# Substitutions in a minibinder against an Acinetobacter FG-GAP repeat protein

Target, an FG-GAP repeat protein from Acinetobacter (possibly one domain of it): MDSSQFKKMMISTMLFGISLFGISVHSYSHAATVSNAEKEAIFNAAGFKPVNGTWRGKCSFGHIAVFKDINGDGRPDAIIRDGGTECYASTGVGFHLLTKQANHKWTRIFNSPGEANFLKSIGRHGWPDLAIVTPSQCHTVYRWDGSRFVKNRQEFKGKLCGTP

Starting binder, 66 residues in three helices: QVSNLERDYANYLIPQGVYQFKKQGKGGISLSELQKALKKEVKPYMSEEEFKKAFREMLEEEEKAQ

The site combined a largely nonpolar helical stretch of the target (I11, M14, L15, F16) with a strand-and-loop surface running from V51 to I64. Charged target residues included K7, K39 and E86. The binder's first helix supplied most of the starting contacts.

All structures and outcomes here are computational predictions, not experimental measurements. Each variant was compared with its parent, the best design up to that point. Substitutions are always in the binder, and target residues are marked as such.

## Y12R and E61D

The first variant changed Y to R at position 12 and E to D at position 61. Y12 had rested against target F61, G62 and H63, while E61 had hydrogen-bonded to target N52. The variant scored far below the parent, with no reliable binding pose. A charged side chain may have suited the surface around target F61 poorly, though the shorter acid could also have contributed.

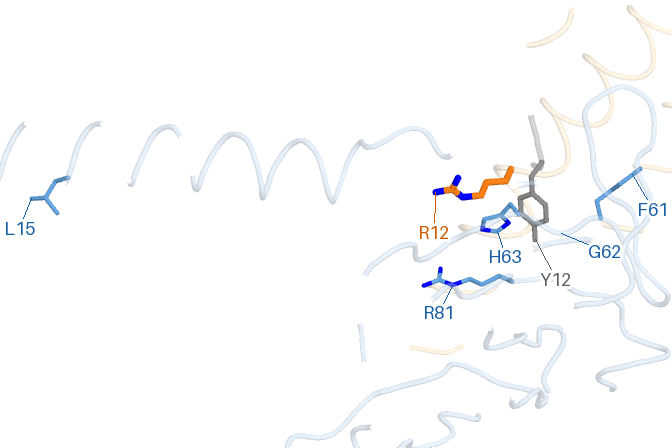
Y to R at position 12 near target F61, G62 and H63, with the old side chain gray, the new one orange and target residues blue. Only one of the repeated predictions is pictured each time, with dashes for its possible hydrogen bonds; only those that persist from model to model count as bonds in the text.

## L13Q and F21L

L to Q at position 13 came with F to L at position 21. L13 had leaned on target F16, and F21 had grazed target M14. The pair was predicted to be very harmful, leaving the binder's placement uncertain. Glutamine probably matched the phenyl ring less well than leucine, but the smaller residue at 21 might share the blame.

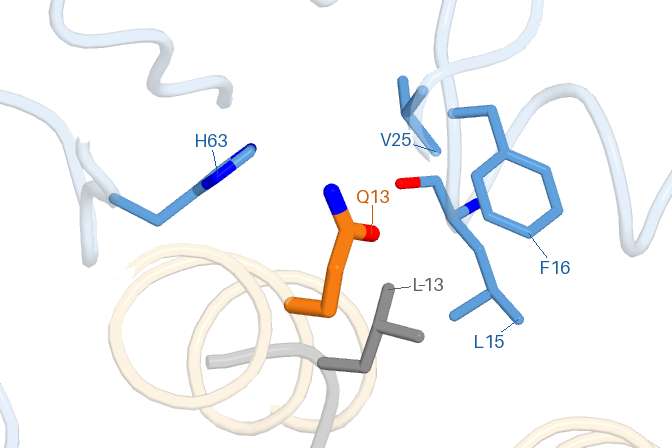
L to Q at position 13, overlaid on the parent's pose, near target L15 and F16.

## N4D and M58H

This variant carried N to D at position 4 and M to H at position 58. N4 had touched target T33 and hydrogen-bonded to the backbone of target V34, whereas M58 had no lasting contact. The variant scored above the parent and replaced it.

D4 lay loosely by target T33, V34 and K39, and H58 brushed target N52 and T54. Binder Y19 gained contact with target F61, while Y9 left target V25. An acid near a lysine was a plausible advantage, although neither substitution was tested alone.

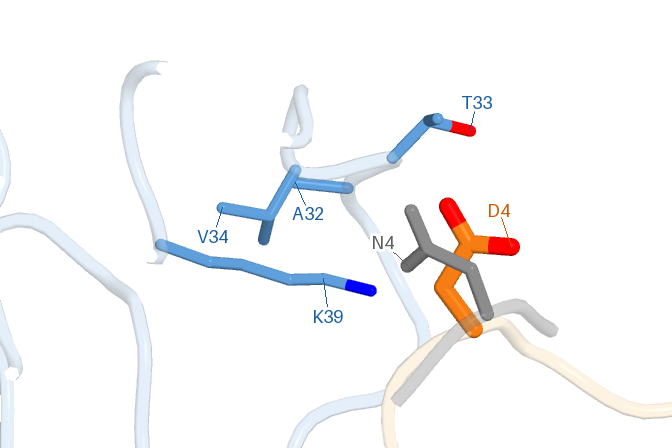
N to D at position 4, beside target T33, V34 and K39.

## P15A

P to A at position 15 altered a first-helix residue that sat against target T54 and F61. The substitution was predicted to be helpful and was carried forward. Alanine kept the same partners. Binder E61 settled against target N52, and Q16 lost its hydrogen bond to target S60. Proline lacks the backbone NH that a helix needs, so alanine likely steadied the helix while remaining small enough to fit.

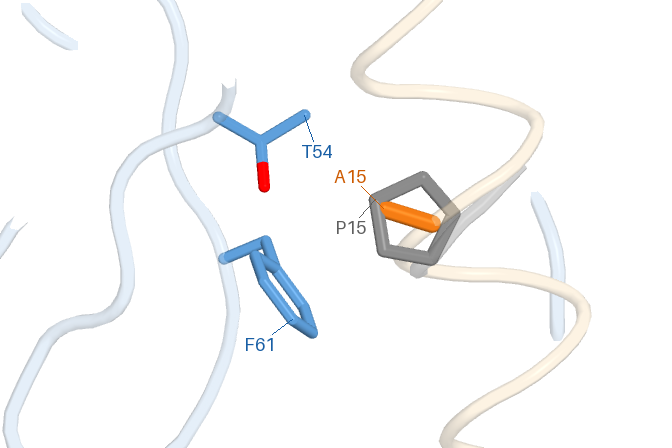
P to A at position 15, with target T54 and F61.

## S3D and Q16L

Next came S to D at position 3 and Q to L at position 16. S3 had skimmed target H30, and Q16 had hydrogen-bonded to the backbone of target F61. The variant scored below the parent.

D3 stayed marginal, L16 only brushed target L15, S60 and F61, and binder Y19 lost a hydrogen bond to target R56. Leucine's side chain cannot hydrogen-bond, which was a likely cost, though not an isolated one.

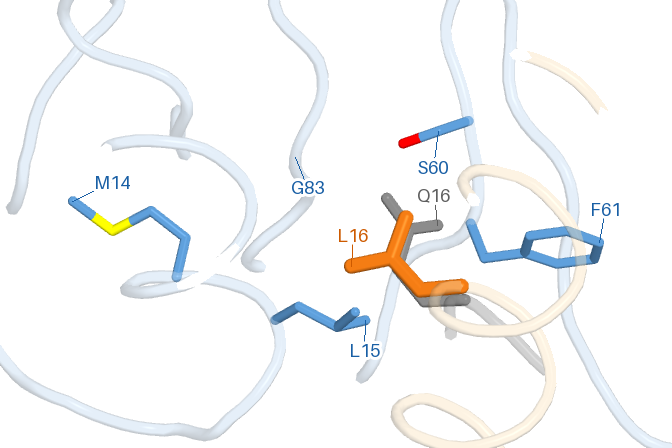
Q to L at position 16, near target L15, S60 and F61.

## E6D

E to D at position 6 shortened a side chain that had lain against target Y28. This was predicted to be harmless, and the parent stayed. D6 made no persistent contact, and binder Y9 also came away from target Y28, suggesting that this residue contributed little.

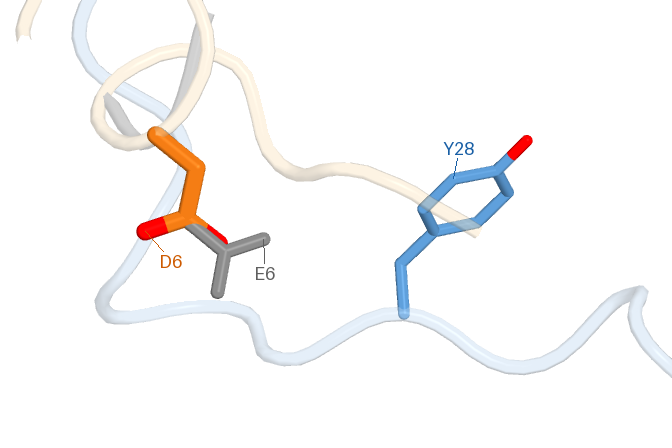
E to D at position 6, with target Y28.

## H58Y

H to Y at position 58 replaced a residue in light contact with target N52 and T54. The variant scored level with the parent and was not kept. Tyrosine hydrogen-bonded to the backbone of target N52 and rested on target T54, and binder Q16 regained its bond to target S60. The added contacts did not translate into a predicted gain.

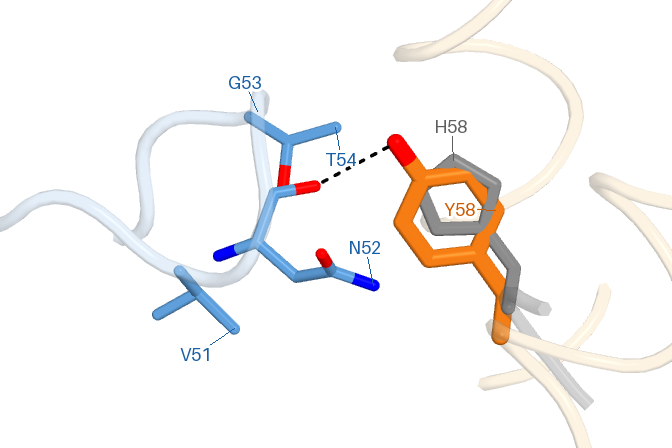
H to Y at position 58, near target N52 and T54.

## L13M and E62K

L to M at position 13 was paired with E to K at position 62. L13 had contacted target F16, while E62 had only just reached target F61. The result fell far below the parent, and no dependable pose emerged. Methionine is also nonpolar, so leucine's branched shape may have mattered, or the charge reversal may have been responsible.

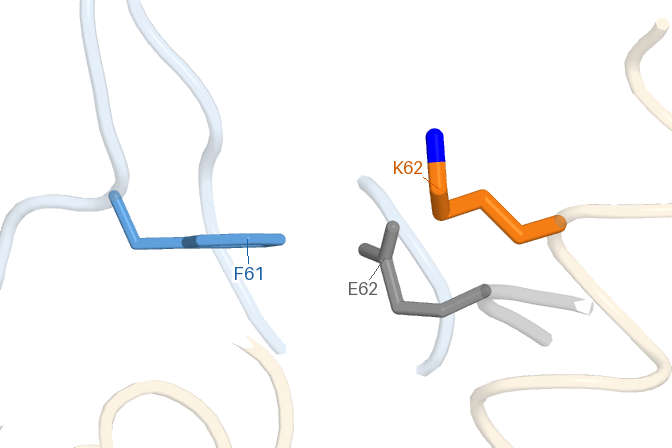
E to K at position 62, overlaid on the parent's pose, with target F61.

## Q20M and L38W

Here Q to M at position 20 accompanied L to W at position 38. The old residues had rested on target M14 and L15, respectively. Together the changes were predicted to be harmful.

M20 still met target M14, but W38 found no stable partner and the binder moved. Binder I29 left target M14 and E33 lost its salt bridge to target K7, although E62 gained one to target R56. Tryptophan may have been too bulky for leucine's place.

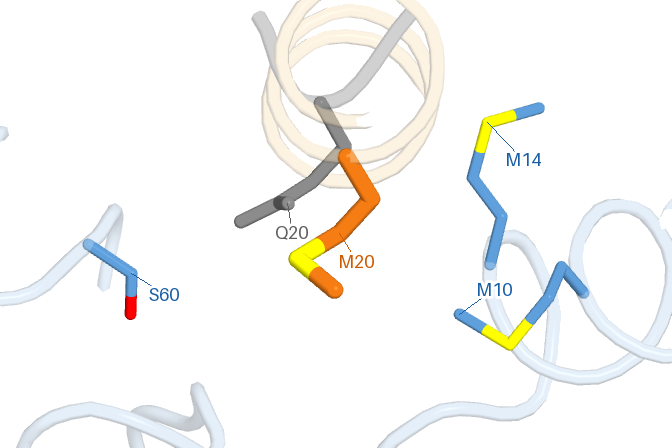
Q to M at position 20, near target M10 and M14.

## A15F and E33V

The substitutions were A to F at position 15 and E to V at position 33. A15 had fitted against target T54 and F61, and E33 had formed a salt bridge with target K7. This variant scored far below the parent.

In a displaced pose, F15 retained only target T54, V33 had no regular contact, and binder I29 left target I11. Crowding at 15 and the missing charge pair were both plausible causes.

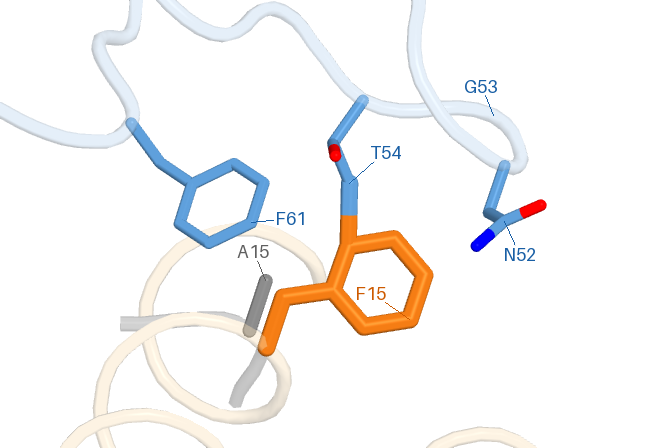
A to F at position 15, with target T54 and F61.

## N11K and F21W

N to K at position 11 was combined with F to W at position 21. N11 had lightly touched target T54, as F21 had target M14. The combination was predicted to be helpful and became the parent.

W21 made fuller contact with target M14, while K11 remained peripheral, by target G53 and T54. Binder Q16 bonded to target S60 again, and H58 settled onto target V51 and T54. The larger ring probably covered the methionine better, but lysine's greater preference for helices could also have helped.

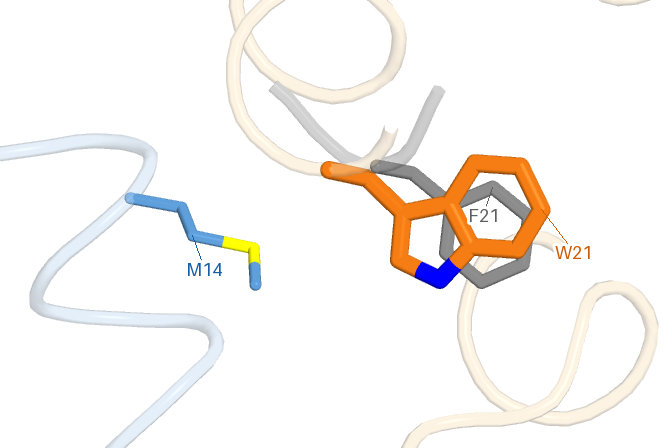
F to W at position 21, beside target M14.

## Y12M and Q20K

This variant introduced Y to M at position 12 and Q to K at position 20. Y12 had covered target F61, G62 and H63, and Q20 had met target M14. The pair scored about even with the parent, which was retained. M12 kept tyrosine's partners, whereas K20 had no lasting contact. Apparently position 12 did not require a ring, and the contact at 20 was dispensable.

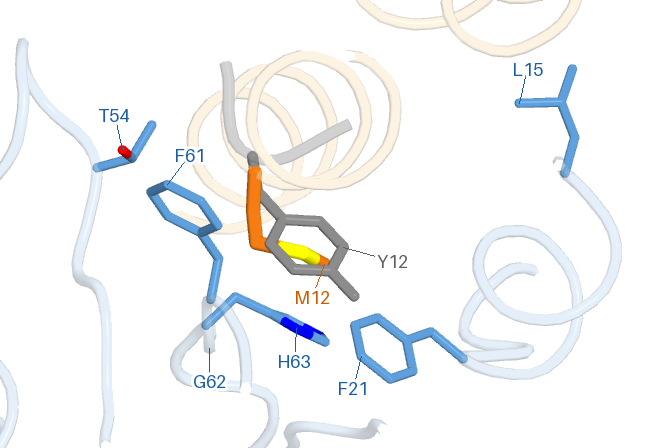
Y to M at position 12, with target F61, G62 and H63.

## K40E and E61T

K to E at position 40 changed a residue with no regular target contact, and E to T at position 61 changed one resting on target V51. The pair was predicted to be harmless but was not adopted. E40 stayed off the interface, and T61 hydrogen-bonded to target N52. Position 61 thus seemed not to need an acid.

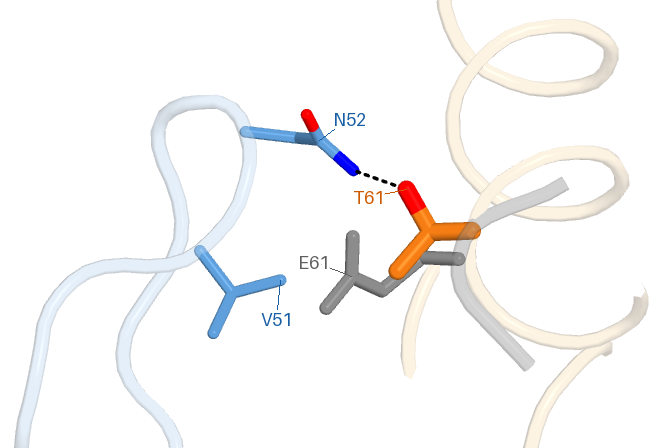
E to T at position 61, near target V51 and N52.

## P44K

P to K at position 44 affected a binder loop residue without a persistent target partner. The variant scored much like the parent, which stood. Lysine found no partner either, consistent with a position outside the interface.

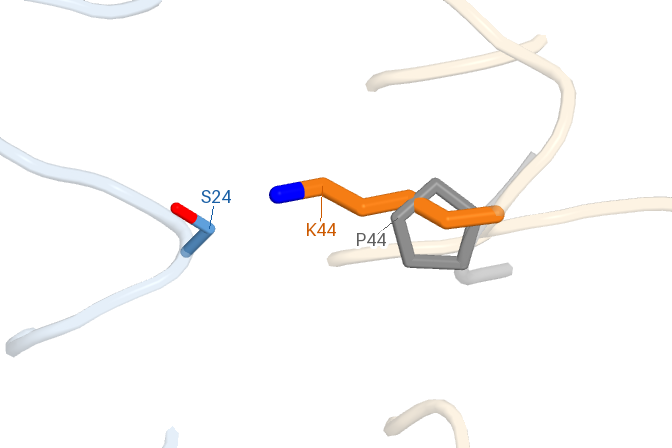
P to K at position 44, with target S24.

## D4N and F51V

D to N at position 4 restored the starting residue, alongside F to V at position 51. In the parent, D4 had formed a salt bridge with target K39, while F51, in the third helix, had no consistent target contact. The changes were predicted to be very harmful, and no trustworthy pose remained.

Asparagine could not keep the charge pair, yet the starting design had docked with it. Shrinking F51 may therefore have weakened the binder's own packing.

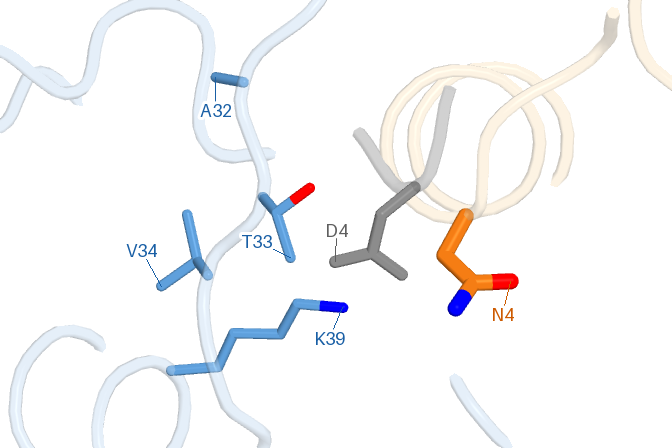
D to N at position 4, overlaid on the parent's pose, near target V34 and K39.

## Y12H and K26I

Y to H at position 12 came with K to I at position 26. Y12 had lain over target F61, G62 and H63, and K26 had grazed target M14. With a score close to the parent's, the variant was set aside. H12 preserved tyrosine's contacts and I26 brushed target M10. Like methionine, a largely uncharged histidine seemed able to cover this patch.

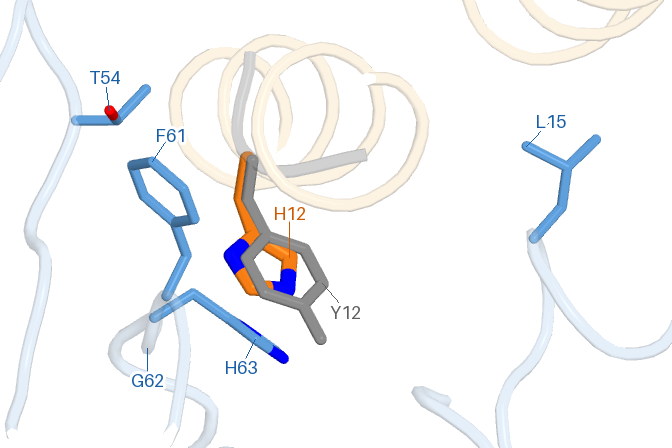
Y to H at position 12, with target F61, G62 and H63.

## Y9S and L13Y

Y to S at position 9 and L to Y at position 13 replaced residues that had leaned on target H63 and F16, respectively. The variant landed far below the parent.

S9 hydrogen-bonded to target Y28 and H63, but Y13 left target F16 and only skimmed target H63. The binder shifted, separating its W21, I29 and E33 from target M14, I11 and K7. Leucine may have been needed to seat the helix, although the lost ring at 9 could also have mattered.

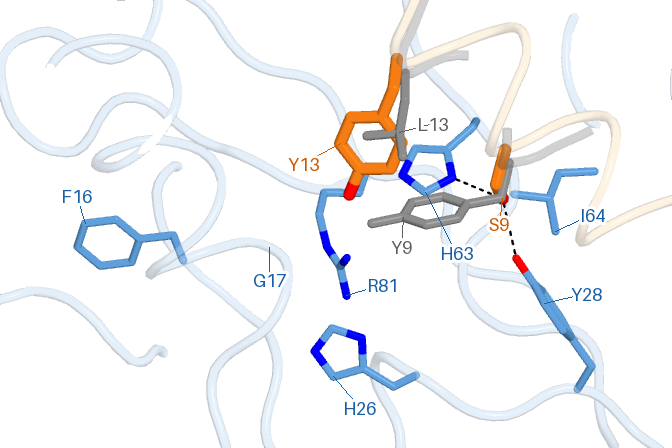
Y to S at position 9 and L to Y at position 13, near target F16, Y28 and H63.

## A15M and Q24E

A to M at position 15 was joined by Q to E at position 24. A15 had contacted target T54 and F61, and Q24 had brushed target M14 and T85. The predicted effect was strongly harmful.

M15 kept alanine's partners and added target N52, while E24 still grazed target M14. However, binder H58 came off target V51 and T54, and D4 lost its salt bridge. Methionine may have crowded H58 out, though the new charge at 24 was not tested separately.

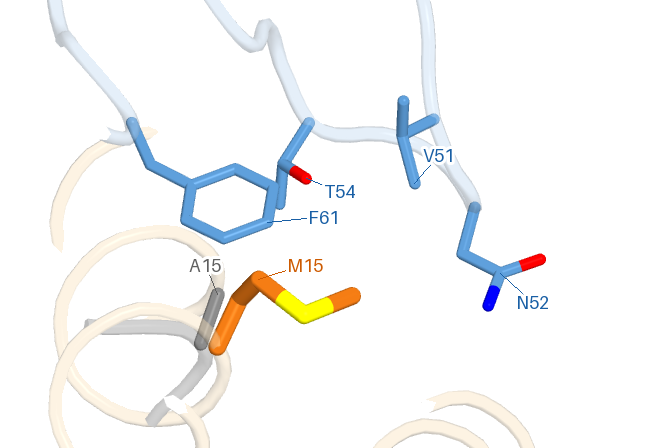
A to M at position 15, with target N52, T54 and F61.

## K36E

K to E at position 36 reversed a charge on the second helix, where lysine had no stable target contact. It was predicted to be harmless, and the parent was unchanged. Glutamate also stayed clear of the target, which likely explained the indifference.

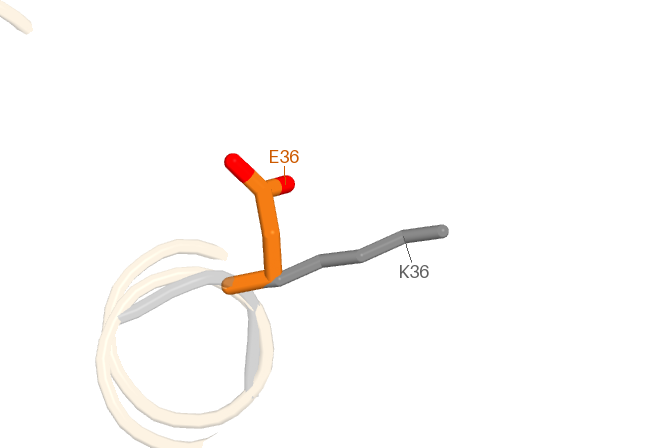
K to E at position 36, with no target residue close enough to draw.

## The best design

The best design carried D4, K11, A15, W21 and H58. It scored far above the start, with a confidently predicted interface.

Final sequence: QVSDLERDYAKYLIAQGVYQWKKQGKGGISLSELQKALKKEVKPYMSEEEFKKAFREHLEEEEKAQ

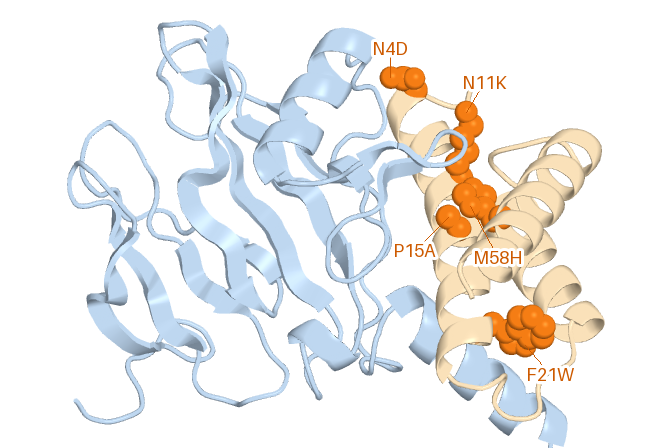
The final complex, with the target pale blue, the binder pale orange and side chains that differ from the start as orange spheres.

## What the predictions favor

The predictions favored an interface carried by the first helix, with a small, helix-friendly residue at 15 against target T54 and F61. Alanine outscored proline, and both variants with bulky residues there fared badly. Position 12 accepted tyrosine, methionine or histidine over target F61 to H63. Q16 offered hydrogen bonds to target S60 and F61, with Y19 packed alongside. H58 covered the adjoining surface at target V51 to T54, and tyrosine had served about equally well.

On the target's nonpolar helix, the favored arrangement placed binder L13 on F16, W21 on M14, I29 on I11 and L38 on L15. Acids at binder positions 4, 8 and 33 paired with target lysines, and binder K23 paired with target E86. Positions 6, 36, 40 and 44 tolerated the changes tried.

The predictions argued against replacing L13, enlarging A15 or L38, putting arginine at 12, removing the amide at 16 and shrinking F51. Each of these warnings came from paired substitutions, so individual blame remained an inference.